# Reshaping a Helical Binder Against a DUF1877 Domain

The target is a DUF1877 domain-containing protein from Micrococcales.

Target sequence: MGIRYYAYPLPPELVTAARLDPSAYLSSDPLADAWDLDGQSRPRMLYLDKCWGLLQQLTCADPRAPRPSYLLVEGRVTHTHDGWIPWTRVLDADEVGRIADDLALINPDDLDDLFARGASHFRDDDRDYLESYLAQAKEFTADLRARGQGLVYMIG

Starting binder, 83 residues: DRRYVLDFIREIEDLLDEADEFENREEYLDYIYKLLYRFLRRHDPDLAVILYEGYSKPGNPEEMREFLRIFLEFLREYYERER

Folding the sequences together gives this model.
């Protein structure tokens, strides 16, 4: 319900280590990062709020043939008796590059198609909400591609 | 920036609405208080003092949540005034 998305850049030489221990490359306080509460240099990160669900629907209209950019937001929490387990994933620079390329191809018609499919399940402001976070995802992944970086993300 | 502050206020309002999802609601609400305090320290320090002085009273989770909700309503009105 209040499950949010956070992503942090990974230099390519750290990808293997991050796959062994993703939590070591995630912030201990990602909401503070998202809102720049530290008062010092904020680490570069992508905050998608709860919009990761809409991005999943946008990038995976057919579960048998998801778009390449679906990798950015694939996942879900696993509910347990005692709570839930966040989803984490590490993406290397090649995966980020393919995501950035695909996101750049997403246009307003793709959003029109999404909202036409599920109009009864969407709120009036969901289109503006999705457009805003999609733009941030495009910018972030394009920047990482230009720098040759991967990323680690968490849904949780 | 007034719009940025209003967006943050909306974030905190959402977090408050989600408090019933947590068994340790007091710890969760205390975390929300700390986020709000840290944000105000940077953006409007006089309001951070008012928040600190108002929130220092011990209470149960319902009183904590109600105080924060009333304070956020005040903040929203304050920042929506356009000065």
């Amino acid at each position: 319900m209040g499950i949010r998305y956070y992503a942090y850049p990974l230099p390519p030489e750290l990808v293997t280590a991050a796959r062994l221990d993703p939590s070591a490359y995630l912030s201990s306080d990602p909401l503070a990062d998202a809102w720049d509460l530290d008062g010092q240099s904020r680490p570069r990160m992508l905050y998608l709020d709860k919009c990761w669900g809409l991005l999943q629907q946008l990038t995976c209209a057919d579960p048998r043939a998801p778009r390449p950019s679906y990798l950015l937001v694939e996942g879900r929490v696993t509910h347990t008796h005692d709570g839930w387990i966040p989803w984490t994933r590490v993406l290397d620079a090649d995966e980020v590059g393919r995501i950035a390329d695909d996101l750049a191809l997403i246009n307003p018609d793709d959003l029109d198609d999404l909202f036409a499919r599920g109009a009864s399940h969407f709120r009036d402001d969901d289109r503006d909400y999705l457009e805003s976070y999609l733009a941030q995802a495009k910018e972030f992944t394009a920047d990482l591609r230009a720098r040759g970086q991967g990323l680690v993300y968490m849904i949780g | 920036d007034r719009r940025y502050v209003l967006d943050f206020i909306r974030e905190i309002e959402d977090l408050l609405d989600e408090a019933d999802e947590f068994e340790n609601r007091e710890e969760y609400l205390d975390y929300i208080y700390k986020l709000l305090y840290r944000f105000l320290r940077r953006h409007d320090p006089d309001l951070a003092v008012i928040l600190y002085e108002g929130y220092s009273k011990p209470g149960n989770p319902e009183e904590m949540r109600e105080f924060l909700r009333i304070f956020l309503e005040f903040l929203r009105e304050y920042y929506e005034r356009e000065r």

Nothing here was measured in a laboratory: the structures and every effect on binding are a model's predictions.

## F8Y + E21Y

What F8Y + E21Y produces, where the target is concerned, is much weaker predicted binding than that of the baseline, which at this point is the starting design. Both positions lie on the binder's first helix. In the baseline, F8 rests against the target's W35, while E21 touches the target's M1 and its side chain hydrogen-bonds to the backbone of G2. With both tyrosines present, the model settles on no reliable placement for either, so their new contacts cannot be read. Tyrosine adds a polar hydroxyl at position 8 and removes a negative charge at position 21, and either change may contribute; the pair does not show which matters. The baseline is unchanged.

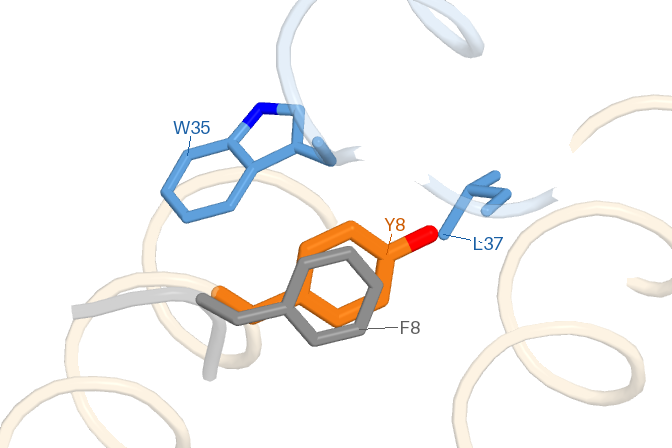
Close-up of F8Y, with the old side chain in gray, the new one in orange and the target's W35 and L37 in blue. Dashes in these pictures mark polar contacts in a single prediction; the text counts only contacts that most of the models share.

## L35V + F39W

The effect of L35V + F39W on predicted binding is strongly detrimental. These binder residues sit on the second helix, and both lie against the target's L37 before and after replacement. Around them, the binder's Y31 exchanges a hydrogen bond to the target's D29 for contact with L31, and L15 loses its own contact with L31. R10 gains contact with Y129, and D14 gains a salt bridge with K50. One inference is that the changed sizes, a smaller side chain at 35 and a larger one at 39, fit less well around L37, although the retained contacts do not prove it. The two effects cannot be separated, and neither replacement is carried forward.

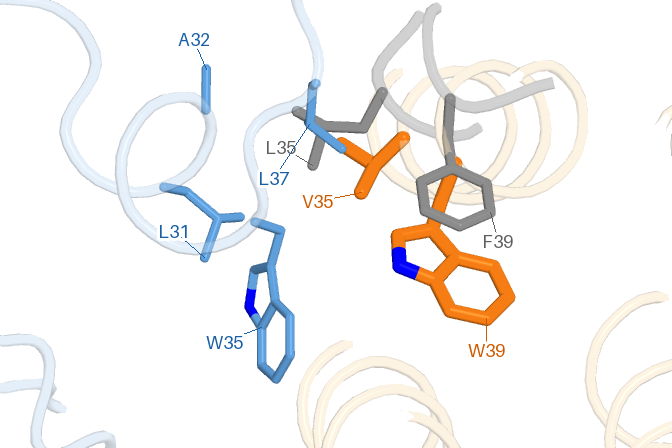
Close-up of L35V and F39W beside the target's L31, A32, W35 and L37.

## D7L

With D7L in the binder, binding is predicted to deteriorate versus the baseline, plainly though not drastically. Position 7 is on the first helix, where the aspartate lies against the target's W35. The leucine keeps that contact and adds Y129, S132 and Y133. Nearby, the binder's R10 gains a salt bridge with D126, and Y4 gains a hydrogen bond to the backbone of A34. Against these gains, E18 loses its salt bridge with the target's R4 and its contact with G2, and L15 no longer reaches L31. Greater nonpolar contact alone would suggest a benefit, so the lost charge pairing may be part of the cost. The starting design remains the baseline.

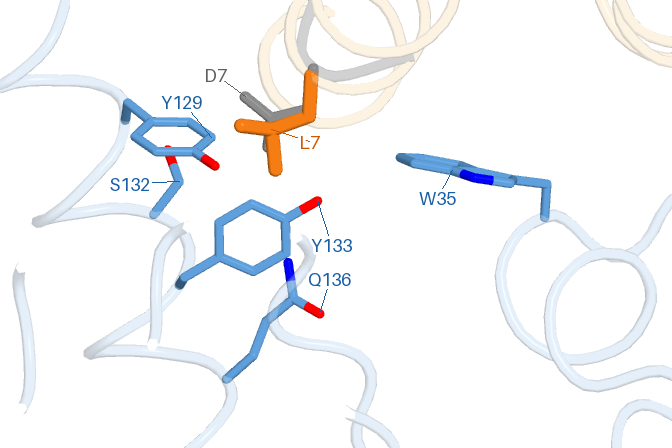
Close-up of D7L, the old binder laid onto the new pose, with the target's W35, Y129, S132, Y133 and Q136.

## R10L + E18G

R10L + E18G in the binder is expected to lower affinity for the target by a large margin. Both residues belong to the first helix. R10 forms a salt bridge with the target's D125, despite lying near the similarly charged R123; E18 pairs with the target's R4 and K50 and also touches G2. Neither leucine nor glycine makes a lasting contact with the target. The binder's D14 now forms salt bridges with R4 and K50, but this apparently does not compensate. The likely reason is the loss of charged partners from both positions, though their shares remain unknown. The baseline stays as it was.

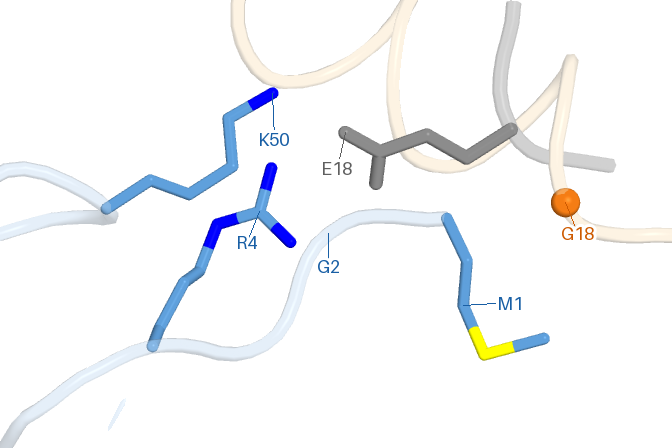
Close-up of E18G near the target's M1, G2, R4 and K50.

## Y4R

The interaction made by the Y4R variant is predicted to lose a great deal of strength against the baseline. Y4 sits near the start of the first helix, where it lies against the target's W35 and its side chain hydrogen-bonds to the backbone of the same residue. The arginine still touches W35, and its hydrogen bond moves to the backbone of A34. The binder's F22 also gains contact with M1. Since contact and hydrogen bonding both survive in some form, the probable difficulty is the positive charge now placed against a largely nonpolar surface. Y4 is retained in the baseline.

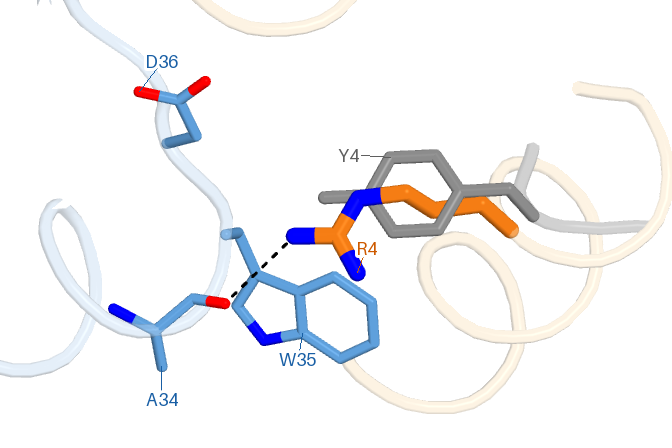
Close-up of Y4R beside the target's A34, W35 and D36.

## E21R + F39I

What E21R + F39I produces, where the target is concerned, is much weaker predicted binding. E21, on the first helix, touches the target's M1 and hydrogen-bonds through its side chain to the backbone of G2. F39, on the second, lies against L37. The model gives neither new side chain a dependable position, so no replacement contacts can be described. Arginine reverses the charge at 21, and isoleucine removes an aromatic ring at 39. Either could plausibly do harm, but this candidate cannot divide the blame. Both original residues remain in the baseline.

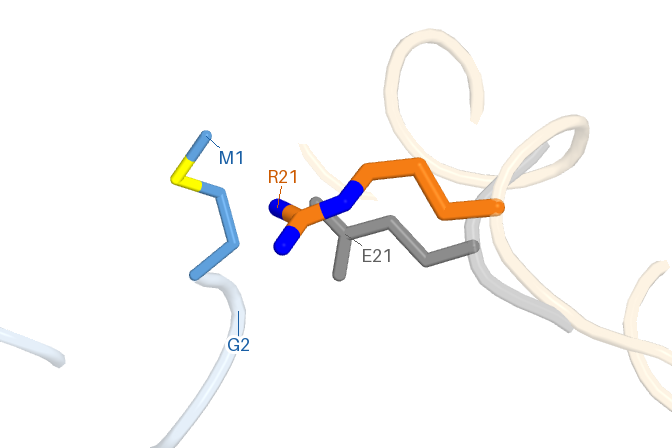
Close-up of E21R, the variant laid onto the earlier design's pose, with the target's M1 and G2.

## D7L + E11S

The effect of D7L + E11S on predicted binding is favorable, and this candidate becomes the new baseline. L7 again reaches the target's W35, Y129, S132 and Y133. One helical turn along, E11 had paired with R4, touched W35 and hydrogen-bonded to Y47, while lying close to the similarly charged D49. S11 gives up the salt bridge but keeps the contact with W35 and hydrogen-bonds to both Y47 and D49. Because D7L alone is predicted to be worse than the same starting design, the improvement depends on E11S being present beside L7. A reasonable inference is that the serine removes a repulsion with D49. The value of E11S without D7L remains untested.

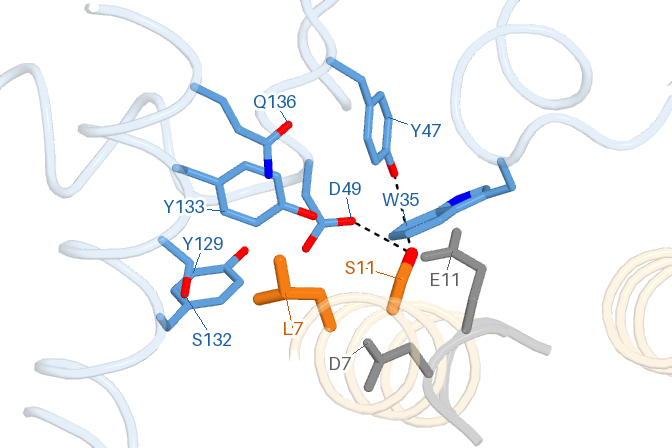
Close-up of D7L and E11S with the target's W35, Y47, D49, Y129, S132, Y133 and Q136.

## L15I

With L15I in the binder, predicted binding holds steady versus the baseline. In the current design, L15 on the first helix only grazes the target's G2 and R4. The isoleucine makes fuller contact with M1 and R4, yet the outcome is about the same. Leucine and isoleucine are nonpolar side chains of equal size, differing in where they branch, which may explain why the exchange matters so little. L15 stays in the baseline.

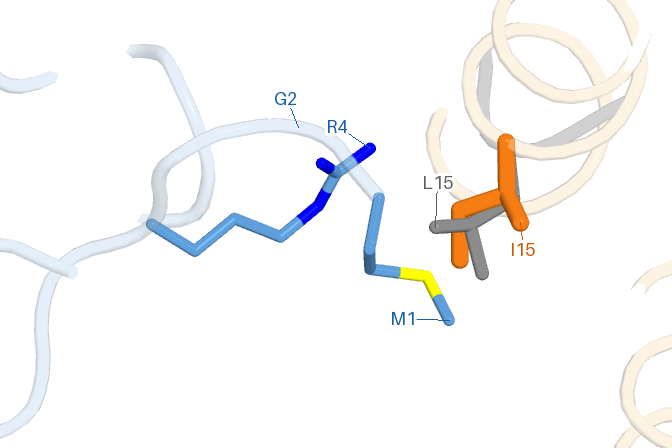
Close-up of L15I near the target's M1, G2 and R4.

## F39I

F39I in the binder is expected to lower affinity for the target substantially. This candidate tests the second-helix replacement by itself. F39 lies against the target's W35 and L37; the isoleucine keeps W35 but loses L37. Other contacts fade as well: the binder's L7 leaves W35, R42 leaves G39, and Y4 loses its hydrogen bond to the backbone of A34. The smaller, nonaromatic side chain probably fills the space between helix and target less completely. F39 remains in the baseline.

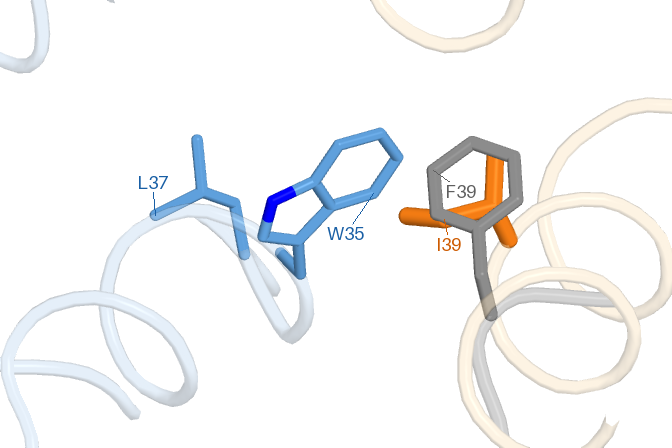
Close-up of F39I beside the target's W35 and L37.

## R76Q

The interaction made by the R76Q variant is predicted to keep the strength of the baseline. R76 is on the binder's fourth helix, at the fringe of the interface, where it makes only a marginal contact with the target's D125. Glutamine makes no lasting contact there. Elsewhere, the binder's R42 gains contact with D36. The arginine's positive charge could in principle attract D125, but so slight a contact probably contributes little. The replacement is not carried forward.

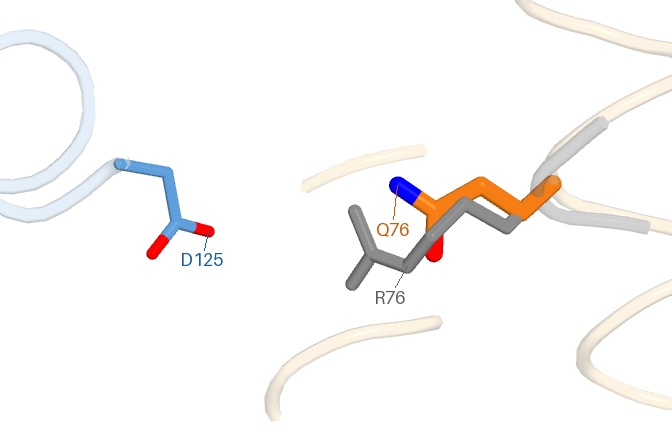
Close-up of R76Q near the target's D125.

## F8L

What F8L produces, where the target is concerned, is plainly weaker predicted binding. Here the first-helix position is changed alone. Leucine still touches the target's W35, as phenylalanine does, but its neighbors shift. The binder's Y4 moves from W35 to L37, L7 loses W35, and R38 loses L37, while I12 gains contact with W35. The likely cause is the loss of an aromatic ring that offers a broader surface to the tryptophan. F8 remains in the baseline.

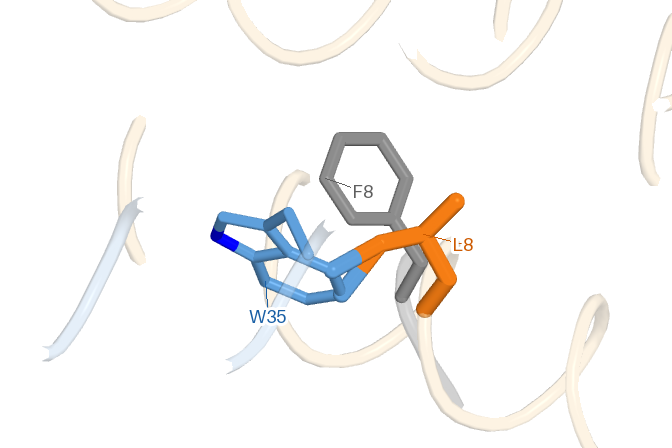
Close-up of F8L against the target's W35.

## R10W

The effect of R10W on predicted binding is detrimental, and the drop is large. R10, on the first helix, forms salt bridges with the target's D125 and D126 and touches Y129, while also lying beside the similarly charged R123. Tryptophan keeps the contacts with R123 and Y129 but cannot form the salt bridges. The binder's S11 also loses its hydrogen bond to D49, and L7 loses contact with Y129. Tryptophan's large surface apparently cannot replace a positive charge beside two acidic residues. R10 is kept.

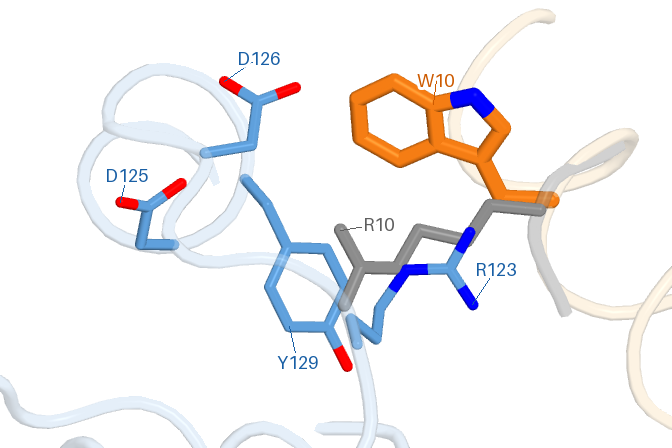
Close-up of R10W with the target's R123, D125, D126 and Y129.

## F8Y + R42M

With F8Y + R42M in the binder, binding is predicted to deteriorate sharply versus the baseline. On the first helix, Y8 touches the target's W35 and L37 and its side chain hydrogen-bonds to the backbone of A34. On the second, R42 had formed a salt bridge with D36, hydrogen-bonded to that residue's backbone, and touched L37 and G39; M42 keeps only L37. The binder's Y4 and L7 both lose contact with W35. Loss of the charge pairing with D36 is a plausible contributor, but the pair does not isolate it from the tyrosine's effect. The baseline does not change.

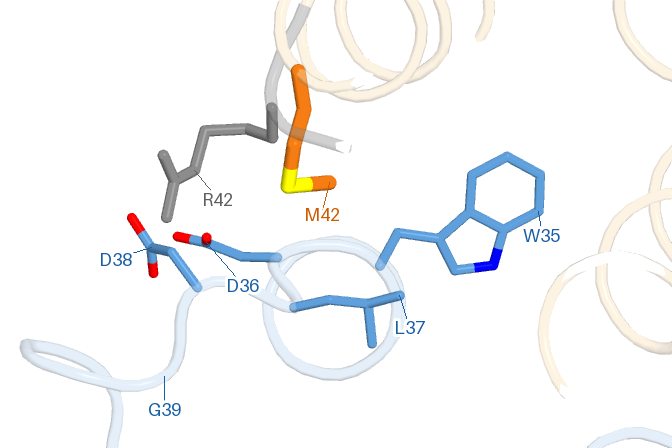
Close-up of R42M near the target's W35, D36, L37, D38 and G39.

## L15F

L15F in the binder is expected to raise affinity for the target, and F15 enters the baseline alongside L7 and S11. The leucine only grazes the target's G2 and R4, whereas the phenylalanine lies firmly against M1, R4 and L31. The binder's R42 also gains contact with D36. Two hydrogen bonds disappear: one from Y4 to the backbone of A34, the other from E18 to the backbone of G2. The larger aromatic side chain probably gains enough contact to outweigh them, something the equally sized isoleucine does not achieve.

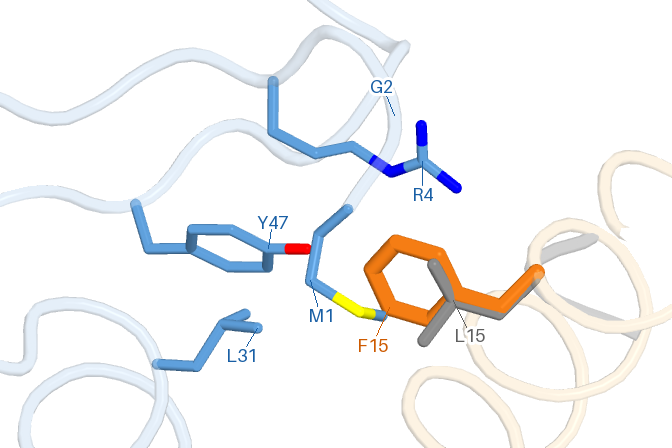
Close-up of L15F beside the target's M1, G2, R4, L31 and Y47.

## E18Y + Y28L

The interaction made by the E18Y + Y28L variant is predicted to lose strength against the baseline. E18, on the first helix, forms salt bridges with the target's R4 and K50; Y18 instead lies against M1. Y28, on the second helix, touches M1, but L28 finds no stable contact. The binder's F22 also leaves M1, while S11 gains a hydrogen bond from its backbone to R4. Replacing a negative charge beside two basic residues is a likely cost, though the loss at position 28 may also matter. Neither replacement is carried forward.

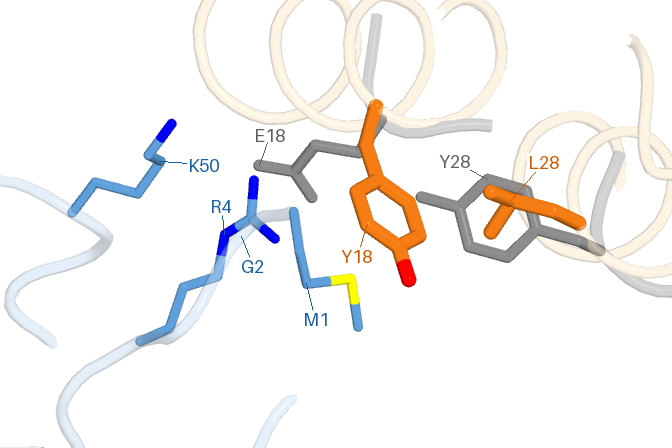
Close-up of E18Y and Y28L near the target's M1, G2, R4 and K50.

## F8I + F15D

What F8I + F15D produces, where the target is concerned, is weaker predicted binding. Both changes are on the first helix. I8 keeps contact with the target's W35. D15 abandons the nonpolar contacts with M1 and L31, forming salt bridges with R4 and K50 and a side-chain hydrogen bond to the backbone of G2. Meanwhile, the binder's E18 loses its salt bridge with R4. The new aspartate may therefore duplicate a charge already supplied by E18 while giving up aromatic contact. The separate effects of the two replacements remain unresolved, and the baseline stands.

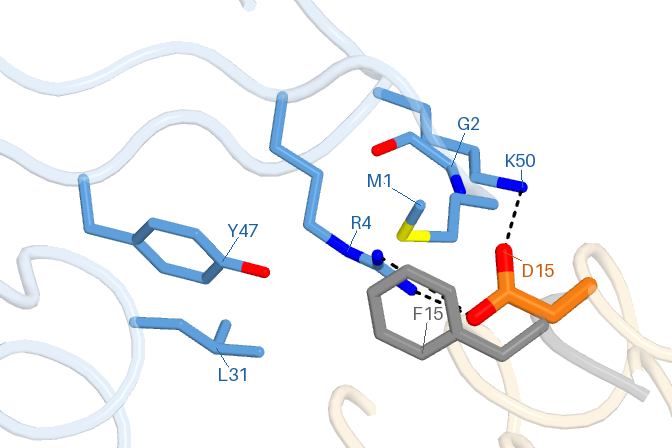
Close-up of F15D with the target's M1, G2, R4, L31, Y47 and K50.

## D1S

The effect of D1S on predicted binding is neutral. D1 lies in the loop at the binder's start and makes no lasting contact with the target, and neither does the serine. The exchange removes a negative charge, but apparently too far from the target to matter. D1 stays in the baseline.

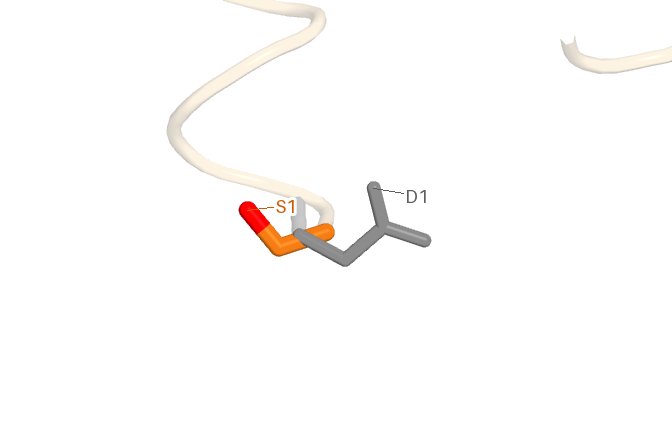
Close-up of D1S, with no target residue close enough to be drawn.

## Y4L

With Y4L in the binder, predicted binding holds steady versus the baseline. Y4 lies against the target's W35 and hydrogen-bonds through its side chain to that residue's backbone. Leucine loses the hydrogen bond but keeps the contact with W35. Retained nonpolar contact seems sufficient here, in contrast to the charged arginine tried earlier. Y4 remains in the baseline.

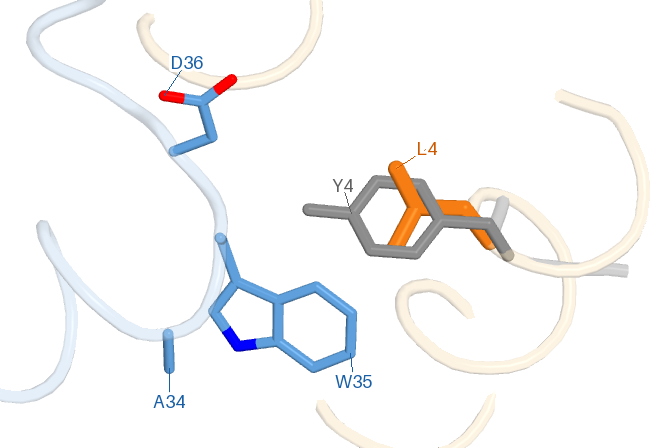
Close-up of Y4L near the target's A34, W35 and D36.

## The Final Design

The best design overall is the baseline carrying D7L, E11S and L15F. Its predicted binding is far stronger than that of the starting design.

Final binder: DRRYVLLFIRSIEDFLDEADEFENREEYLDYIYKLLYRFLRRHDPDLAVILYEGYSKPGNPEEMREFLRIFLEFLREYYERER

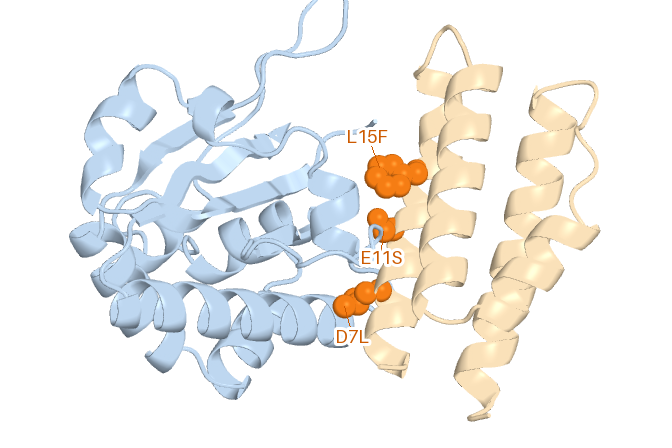
The whole final complex, with the target in pale blue, the binder in pale orange and the side chains that differ from the start as orange spheres.

## What This Target Wants From a Binder

The predictions favor a first helix that sets nonpolar side chains against the target's W35 and charged ones against its acidic and basic patches. At position 8, phenylalanine is preferred: leucine alone is worse, while tyrosine and isoleucine appear only in weaker pairs. Position 4 accepts tyrosine or leucine but not arginine. Leucine at 7 is favored only alongside serine at 11, a reminder that a residue's value can depend on its neighbor.

Position 15 favors phenylalanine against M1, R4 and L31; leucine and isoleucine are equivalent to each other, and aspartate is seen only in a weaker pair. Position 10 calls for arginine facing D125 and D126, since tryptophan alone is much worse. Glutamate at 18 suits R4 and K50, and arginine at 42 suits D36, but the evidence for both comes from paired replacements. The same caution applies to keeping glutamate at 21.

On the second helix, phenylalanine at 39 is strongly preferred to isoleucine against W35 and L37; tryptophan there is tested only together with L35V. Positions 1 and 76 tolerate the changes tried, consistent with their absent or marginal contact.

What the predictions advise against is placing a positive charge on W35, shrinking the aromatic residues at 8 and 39, or trading the arginine at 10 for bulk. They also caution against counting contacts alone: D7L gains several and is still predicted to bind less well until E11S joins it.